The target was a SiaC family regulatory phosphoprotein domain-containing protein from Desulfobacterales.

Target sequence: MDNLNIQQTENSLAVSFNATSGVMRVEGVSYPEDPMVFFVSLKTWLRDYMAKIRGPLTLDLKLDYLNSSSTKCLLDFIETLEDYHNNGADVKINWYYDEDDDNIEEMGEDLAEDLSVPFNLIVC

Starting binder sequence: HMTEKQKFKIVMKQELKNTMKDKIRERGGGLSDKTIKELFKIVNEIVKALEPFIEEEYDYLEKQ

Backbone model:
């Protein structure tokens, strides 16, 4: 299966998903008009990987800002990874945050408390 | 595994913080950067204190 690469814009995330390594990178800002449309590509890639490769996955998240609709889409995406992990797959999530960004730090803390998938909070 | 209640809480907290901080930026043009940062910390504390009310709202909506 192919890799997924989406170049960031002023209001949408940069995406780099690698099928060989199982490393999924997502970074930047997200306040597009329709985040559900943006996330369709990410969800399709993830479901294809889980069905065809069935290998380990690492999600690297370095988010600067999310509006509430993007947050909903991100939570749905993370829940799919949580389910994959709970079914026996090797999954981990790395949540990068700026020490001065209390919003992103707190969101990561809330997720880490609520999830069973290995979830690492990484200050940068 | 996140519950629907936990997801609702995360999304509502983010919406409240963003809304309140946007209002502070919009109206705070004469305030120093230090003052704006302190106001943002206060917003975070207010939204954290609102968590039980957000949870009660979810419980109410679920029963409808």
């Amino acid at each position: 299966m192919d890799n997924l690469n989406i170049q960031q814009t002023e209001n949408s995330l940069a995406v780099s998903f690698n099928a060989t390594s199982g490393v999924m990178r997502v970074e930047g800002v997200s306040y597009p008009e329709d985040p559900m449309v943006f996330f369709v590509s990410l969800k399709t890639w993830l479901r294809d990987y889980m069905a065809k490769i069935r290998g380990p996955l690492t999600l690297d998240l370095k988010l600067d800002y999310l509006n509430s609709s993007s947050t909903k889409c991100l939570l749905d995406f993370i829940e799919t990874l949580e389910d994959y992990h709970n079914n026996g797959a090797d999954v981990k999530i790395n949540w990068y945050y700026d020490e001065d960004d209390d919003n992103i730090e707190e969101m990561g803390e809330d997720l880490a408390e609520d999830l069973s998938v290995p979830f690492n909070l990484i200050v940068c | 595994h996140m519950t629907e209640k936990q997801k609702f809480k995360i999304v509502m907290k983010q919406e409240l913080k963003n809304t309140m901080k946007d209002k502070i930026r919009e109206r705070g043009g004469g305030l120093s950067d230090k003052t704006i940062k302190e106001l943002f910390k206060i917003v975070n504390e207010i939204v954290k204190a609102l968590e039980p009310f957000i949870e009660e709202e979810y419980d109410y909506l679920e029963k409808q």

All structures and binding outcomes described here came from computed models of the complex, not from measurement.

The first variant carried Lys21His, in the binder's first helix, where the lysine only grazed target Asn103. The substitution was predicted to boost binding, and this variant became the running best. His21 packed against Asn103, although binder Gln14 lost its hydrogen bond to the target's Leu66 backbone and its packing on Met107. The compact ring may have fitted this edge of the interface better than a flexible lysine.

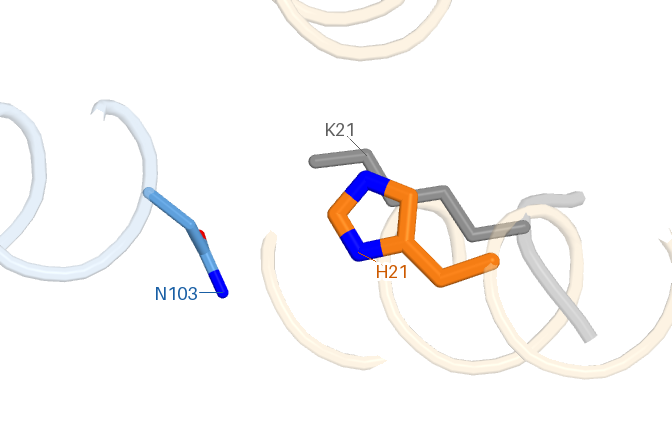
Lys21His beside target Asn103, with the old side chain in gray, the new one in orange and target residues in blue. Each close-up shows one of several predicted models, with close polar atoms joined by dashes; the text counts only contacts that most of the models share.

The next variant combined Lys13Leu, Asn18Asp and Lys41Tyr. Lys13 had formed salt bridges with target Glu106 and Asp110, Asn18 had packed on Tyr65 and hydrogen-bonded to the Leu66 backbone, and Lys41 had brushed Asp102. This was a poorer predicted binder than the running best. Leu13 scarcely reached Asp110, Asp18 bonded instead to Tyr65 and the Ser68 backbone, and Tyr41 remained marginal. Removing positive charge opposite acidic residues was a plausible cost, though the individual effects were not separated.

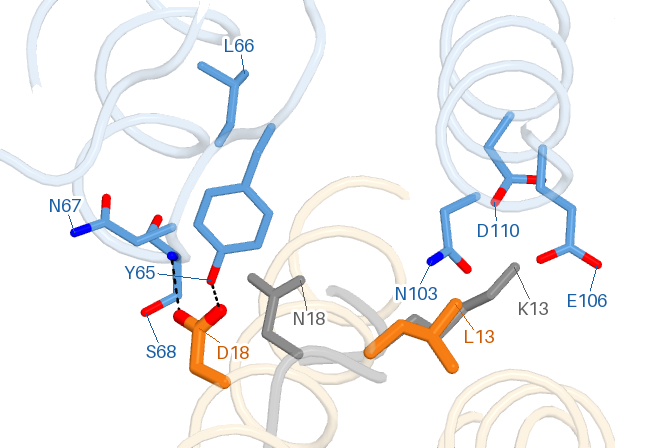
Asn18Asp and Lys13Leu, with target residues including Tyr65, Leu66, Glu106 and Asp110.

Gln14Ser shortened a first-helix side chain that lay in faint contact with target Leu66, Thr71, Asn103 and Met107. It was predicted to be neutral and was not kept. Serine made similarly faint contacts, suggesting that the glutamine had contributed little in this background.

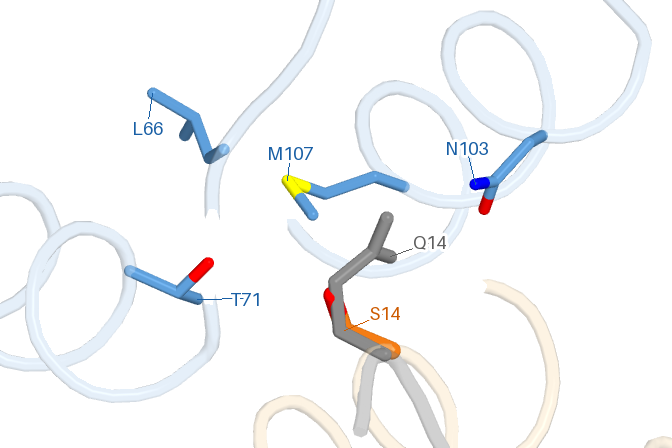
Gln14Ser among target Leu66, Thr71, Asn103 and Met107.

His1Asn, Lys7Pro and Lys13Phe were introduced together. His1 had hydrogen-bonded to target Glu79, Glu82, Asp83 and Asn86, Lys7 had rested on Leu75 and Glu79, and Lys13 had paired with Glu106 and Asp110. The combination was predicted to diminish binding severely. The variant could not be placed reliably on the target, so its contacts were unknown. Proline may have disrupted the first helix, while the other substitutions may have removed polar anchors.

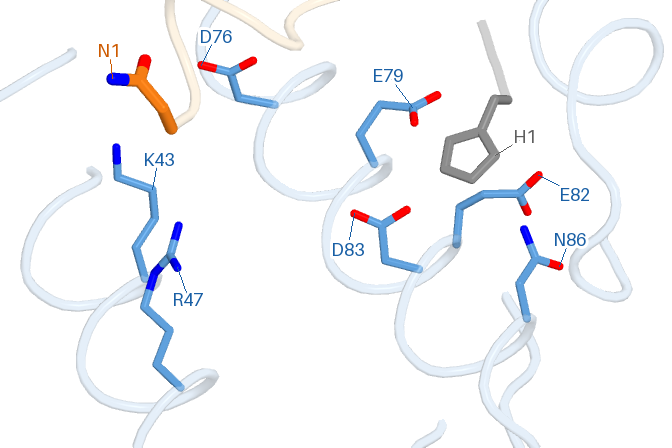
His1Asn, with the variant overlaid on the earlier design's pose, near target Glu79, Glu82, Asp83 and Asn86.

Gln6Lys altered a first-helix residue that packed on and hydrogen-bonded to target Asp114. Predicted binding was essentially unchanged, and the running best was retained. Lys6 formed salt bridges with Glu113 and Asp114 and bonded to the Asp110 backbone, while binder His1 lost its hydrogen bond to target Glu79. That loss, or the cost of stripping water from charged groups, may have offset the new pairs.

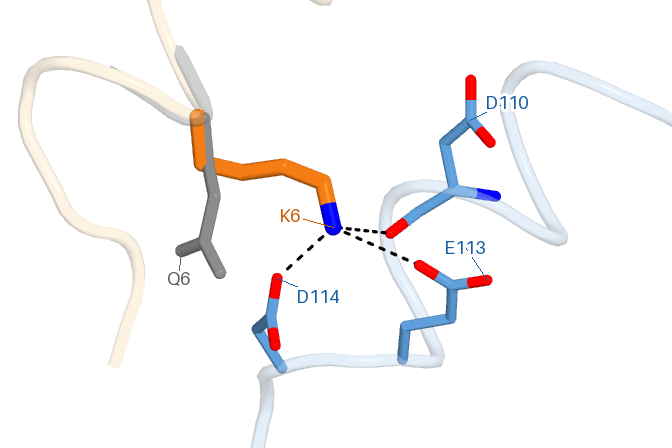
Gln6Lys with target Asp110, Glu113 and Asp114.

Another variant carried Met2Gln, Asn18Ile and Glu51Asp. Met2, in the N-terminal loop, had packed against target Leu75, Glu79, Leu111, Asp114 and Leu115. Asn18 had engaged Tyr65 and the Leu66 backbone, and Glu51, in the second helix, had sat near the like charges of Glu106 and Asp110. The set was predicted to be deleterious. Gln2 bonded to the Leu111 backbone but kept only Leu115 as a packing partner, Ile18 packed on Tyr65 and Asn67 without a hydrogen bond, and Asp51 remained near Asp110. A polar amide probably suited the target's leucine cluster poorly, although the change at binder position 18 could also have contributed.

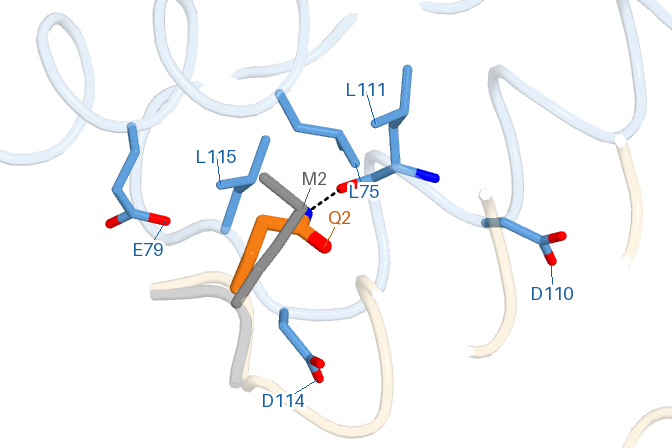
Met2Gln with target residues including Leu75, Leu111 and Leu115.

Met2Leu was tested alone, replacing the methionine that lay against the target's leucine cluster, Glu79 and Asp114. The variant was a comparable predicted binder and was not adopted. Leu2 still packed on Leu75, Leu111 and Leu115, and its backbone still bonded to Glu79. Either hydrophobic side chain apparently served this patch.

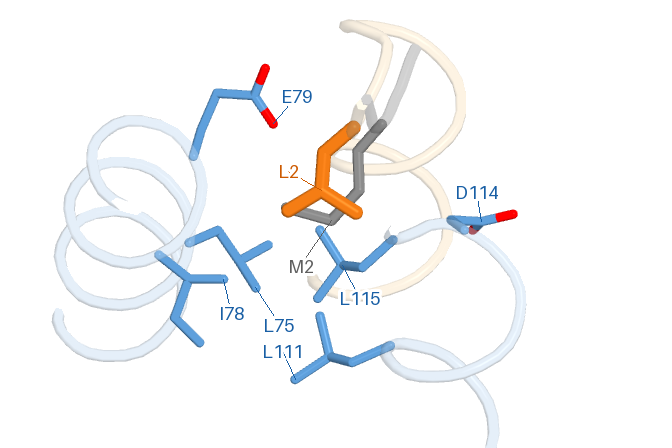
Met2Leu with target residues including Leu75, Glu79, Leu111 and Leu115.

Gln14Arg, Asn18Pro and Lys37Ile were then combined. Gln14 had loosely contacted the target around Thr71 and Met107, Asn18 had engaged Tyr65 and Leu66, and Lys37 had just reached Asp100. The result was a far poorer predicted binder. Arg14 bonded to the Leu66 backbone and packed on Thr71, but Pro18 retained only slight contact with Tyr65, and Ile37 had no consistent partner. Proline cannot donate a hydrogen bond and tends to distort helices, making it a likely, though unisolated, cause.

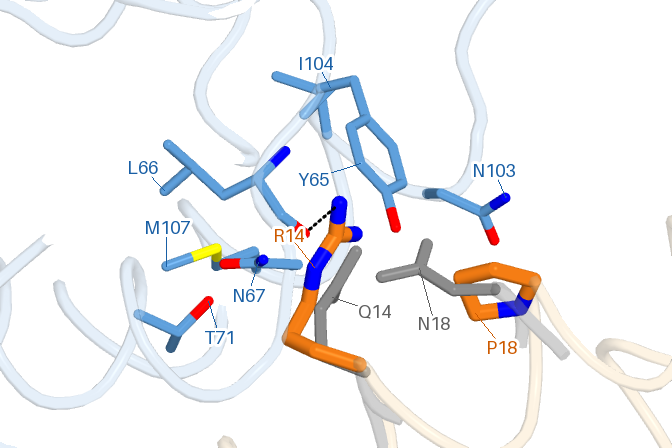
Gln14Arg and Asn18Pro, with target residues including Tyr65, Leu66 and Thr71.

Met2Leu was next paired with Phe40Asp and Asn44Val, both in the second helix. Met2 had covered the target's leucine cluster, Phe40 had no persistent target contact, and Asn44 had only skimmed Asp102, Asn103 and Glu106. Together they were predicted to be beneficial, and all were carried into the running best. Val44 packed against those same target residues, Leu2 stayed on Leu75 and Leu115, and Asp40 made no lasting contact. Binder Gln14 also regained its bond to the target's Leu66 backbone. Because Met2Leu alone had been neutral, closer packing by valine was a reasonable explanation, but an indirect effect of Asp40 could not be excluded.

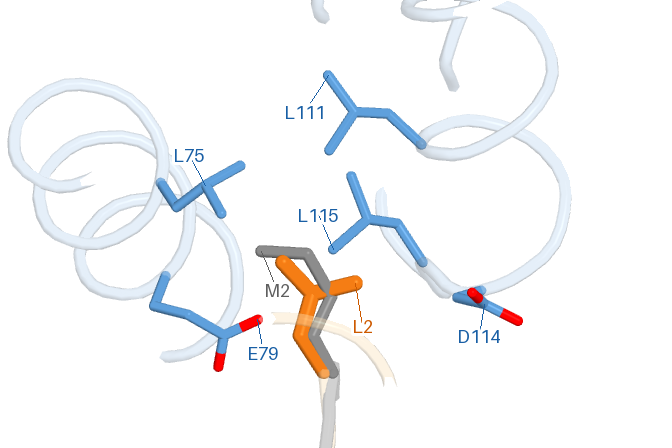
Met2Leu with target Leu75, Glu79, Leu111, Asp114 and Leu115.

Gln14Tyr, Lys17Arg and Lys48Ser followed. Gln14 had bonded to the target's Leu66 backbone, Lys17 had contacted Asn103 and formed a salt bridge with Glu106, and Lys48 had grazed Glu106. The combination was predicted to be neutral and was set aside. Tyr14 kept the backbone bond and packed on Leu66, Asn103, Ile104 and Met107, Arg17 lay on Asn103 and Glu106, and Ser48 lost contact. Neither Arg17 nor binder Lys13 formed a salt bridge with target Glu106, which may have cancelled any gain from the aromatic ring.

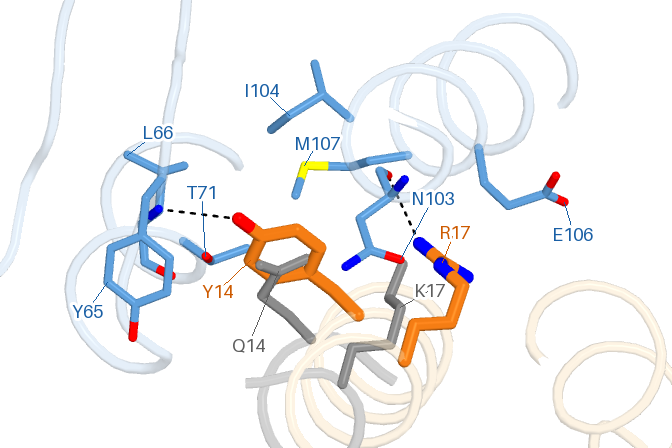
Gln14Tyr and Lys17Arg, with target residues including Leu66, Asn103, Glu106 and Met107.

In the following variant, Gln14Arg accompanied Val44Asp and Glu51Asp. Gln14 had bonded to the target's Leu66 backbone, Val44 had packed on Asp102, Asn103 and Glu106, and Glu51 had faced Glu106 and Asp110. These substitutions were predicted to diminish binding. Arg14 packed on Leu66 and bonded to Asn103, Asp44 retained only a trace of contact with Asn103, and Asp51 stayed close to Asp110. Replacing valine with a carboxylate beside an acidic surface probably accounted for part of the decline.

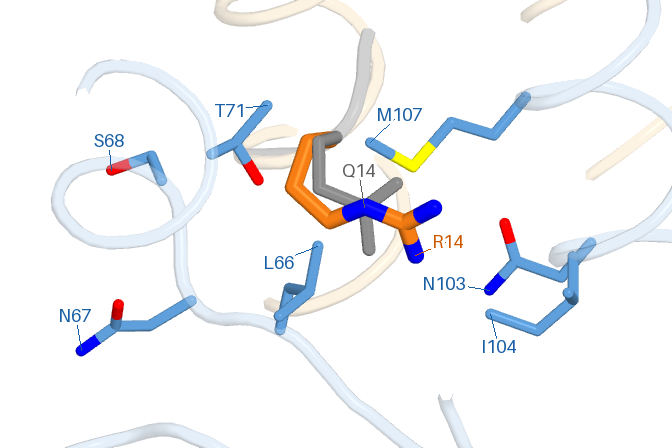
Gln14Arg with target residues including Leu66, Asn103 and Met107.

Val11Trp, Gln14Leu and Val44Lys were tested together. Val11, in the first helix, had packed on target Ser68 and Lys72, Gln14 had bonded to Leu66, and Val44 had covered Asp102, Asn103 and Glu106. The variant was predicted to be strongly deleterious. Trp11 stayed on Ser68 and Lys72 and bonded to the Ser68 backbone, Leu14 packed on Thr71, and Lys44 packed only on Glu106, without a salt bridge. Binder His1 lost its hydrogen bonds to target Glu79 and Asp83. The bulky tryptophan may have displaced the helix, loosening its N-terminal anchor.

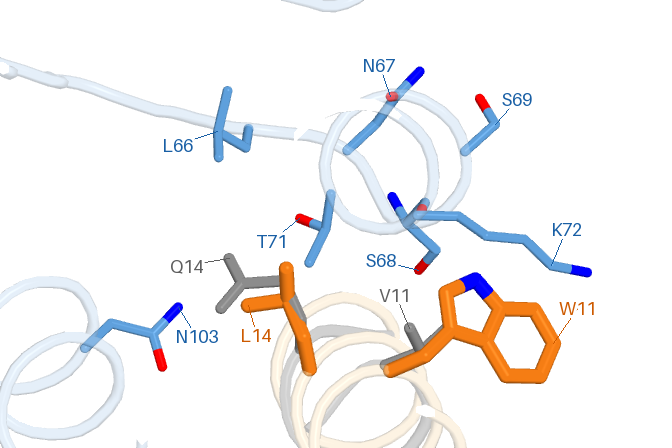
Val11Trp and Gln14Leu, with target residues including Ser68, Thr71 and Lys72.

A further variant contained Gln6Asp, Val11Leu and Gln14Ala. The original residues had contacted target Asp114, the Ser68 and Lys72 pair, and the Leu66 backbone, respectively. It was a poorer predicted binder. Asp6 placed a negative charge against Asp114, Leu11 packed on Thr71, Lys72 and Leu75, and Ala14 made little contact. Binder His1 again lost its bonds to target Glu79 and Asp83, while gaining others. Charge repulsion and a larger residue at binder position 11 were both plausible causes.

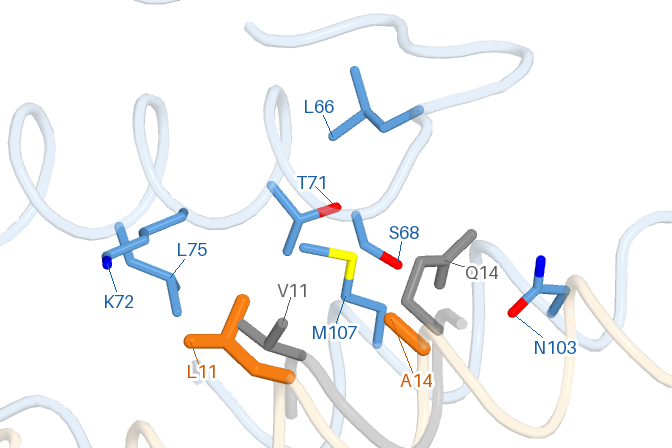
Val11Leu and Gln14Ala, with target residues including Ser68, Thr71, Lys72 and Leu75.

Ile10Met changed a first-helix residue that packed on target Leu75 and Asp110. It had no appreciable effect on predicted binding and was not retained. Met10 additionally reached Leu111 and Asp114, while binder Leu2 lost its packing on target Asp114. The longer side chain may have largely redistributed contact within the same patch.

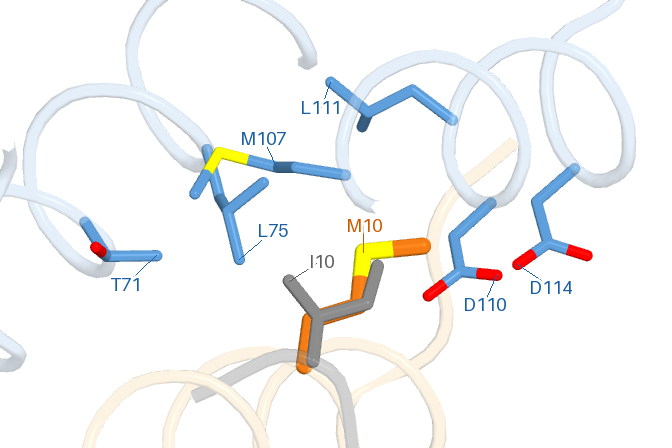
Ile10Met with target residues including Leu75, Asp110, Leu111 and Asp114.

Gln6Lys was then combined with Gln14Met and His21Ser. Gln6 had bonded to target Asp114 and Gln14 to the Leu66 backbone, whereas His21 no longer had a stable partner. This variant was a better predicted binder and became the running best. Lys6 formed salt bridges with Glu113 and Asp114, Met14 packed on Asn103 and Met107, and Ser21 made no consistent contact. Binder Ile10 and Val11 gained packing on target Leu111 and Thr71, respectively. Since Gln6Lys had been neutral in an earlier background, the methionine may have helped seat the helix, although its effect was not isolated.

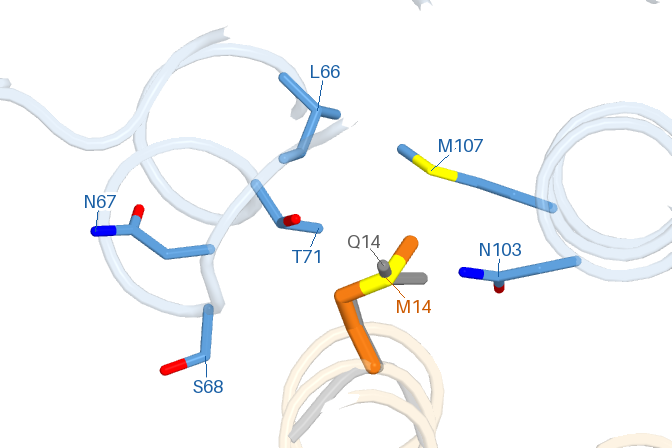
Gln14Met with target residues including Leu66, Asn103 and Met107.

Lys6Arg, Asn18Asp and Lys41Asn were introduced together. Lys6 had engaged target Asp110, Glu113 and Asp114, Asn18 had bonded to Tyr65 and the Leu66 backbone, and Lys41 had bonded to the Asp100 backbone and formed a salt bridge with Asp102. The combination was predicted to diminish binding sharply. Arg6 retained only Asp114, Asp18 kept Tyr65 but lost the Leu66 bond, and Asn41 lost the salt bridge. Unlike asparagine, a charged aspartate side chain cannot donate a hydrogen bond. This, along with lost charge pairing on both helices, probably weakened the modelled interface.

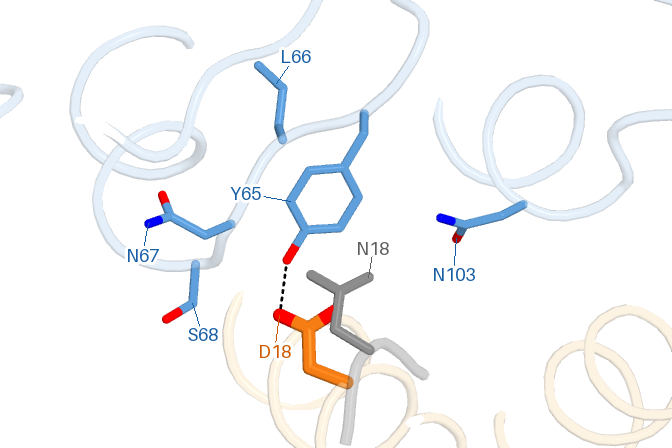
Asn18Asp with target residues including Tyr65, Leu66 and Asn67.

The best design overall carried Met2Leu, Gln6Lys, Gln14Met, Lys21Ser, Phe40Asp and Asn44Val. It was a far better predicted binder than the starting design, with a confidently modelled interface.

Final binder sequence: HLTEKKKFKIVMKMELKNTMSDKIRERGGGLSDKTIKELDKIVVEIVKALEPFIEEEYDYLEKQ

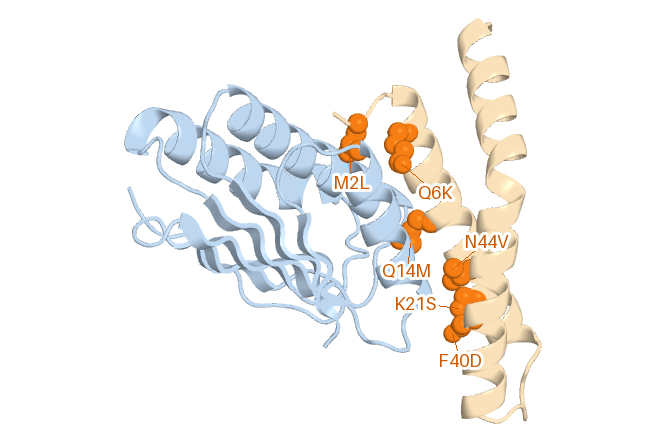
The final complex, with the target in pale blue, the binder in pale orange and side chains that differ from the start as orange spheres.

Overall, the predictions favored an intact first helix with hydrophobic side chains flanked by positive charges. Leucine or methionine at binder position 2, and isoleucine or methionine at 10, suited the target patch around Leu75, Leu111 and Leu115. A compact valine suited position 11, against target Ser68, Thr71 and Lys72. Position 14 tolerated varied side chains, with methionine against target Met107 in the best design. His1 anchored one end of the binder at target Glu79, Glu82, Asp83 and Asn86, and Asn18 anchored the other end of the helix at Tyr65 and the Leu66 backbone. Binder lysines at 6, 7, 13, 17, 37 and 41 complemented the target's acidic surface, while Val44 supplied packing from the second helix.

The predictions disfavored variants with proline in the first helix, a polar residue at binder position 2, larger residues at 11, aspartate at 6, charged residues at 44, or any tested replacement of Lys13, Asn18 or Lys41. These warnings all rested on combined substitutions, so they remained inferences about individual positions. Additional contacts did not by themselves ensure better predicted binding, particularly when existing ones were lost in exchange.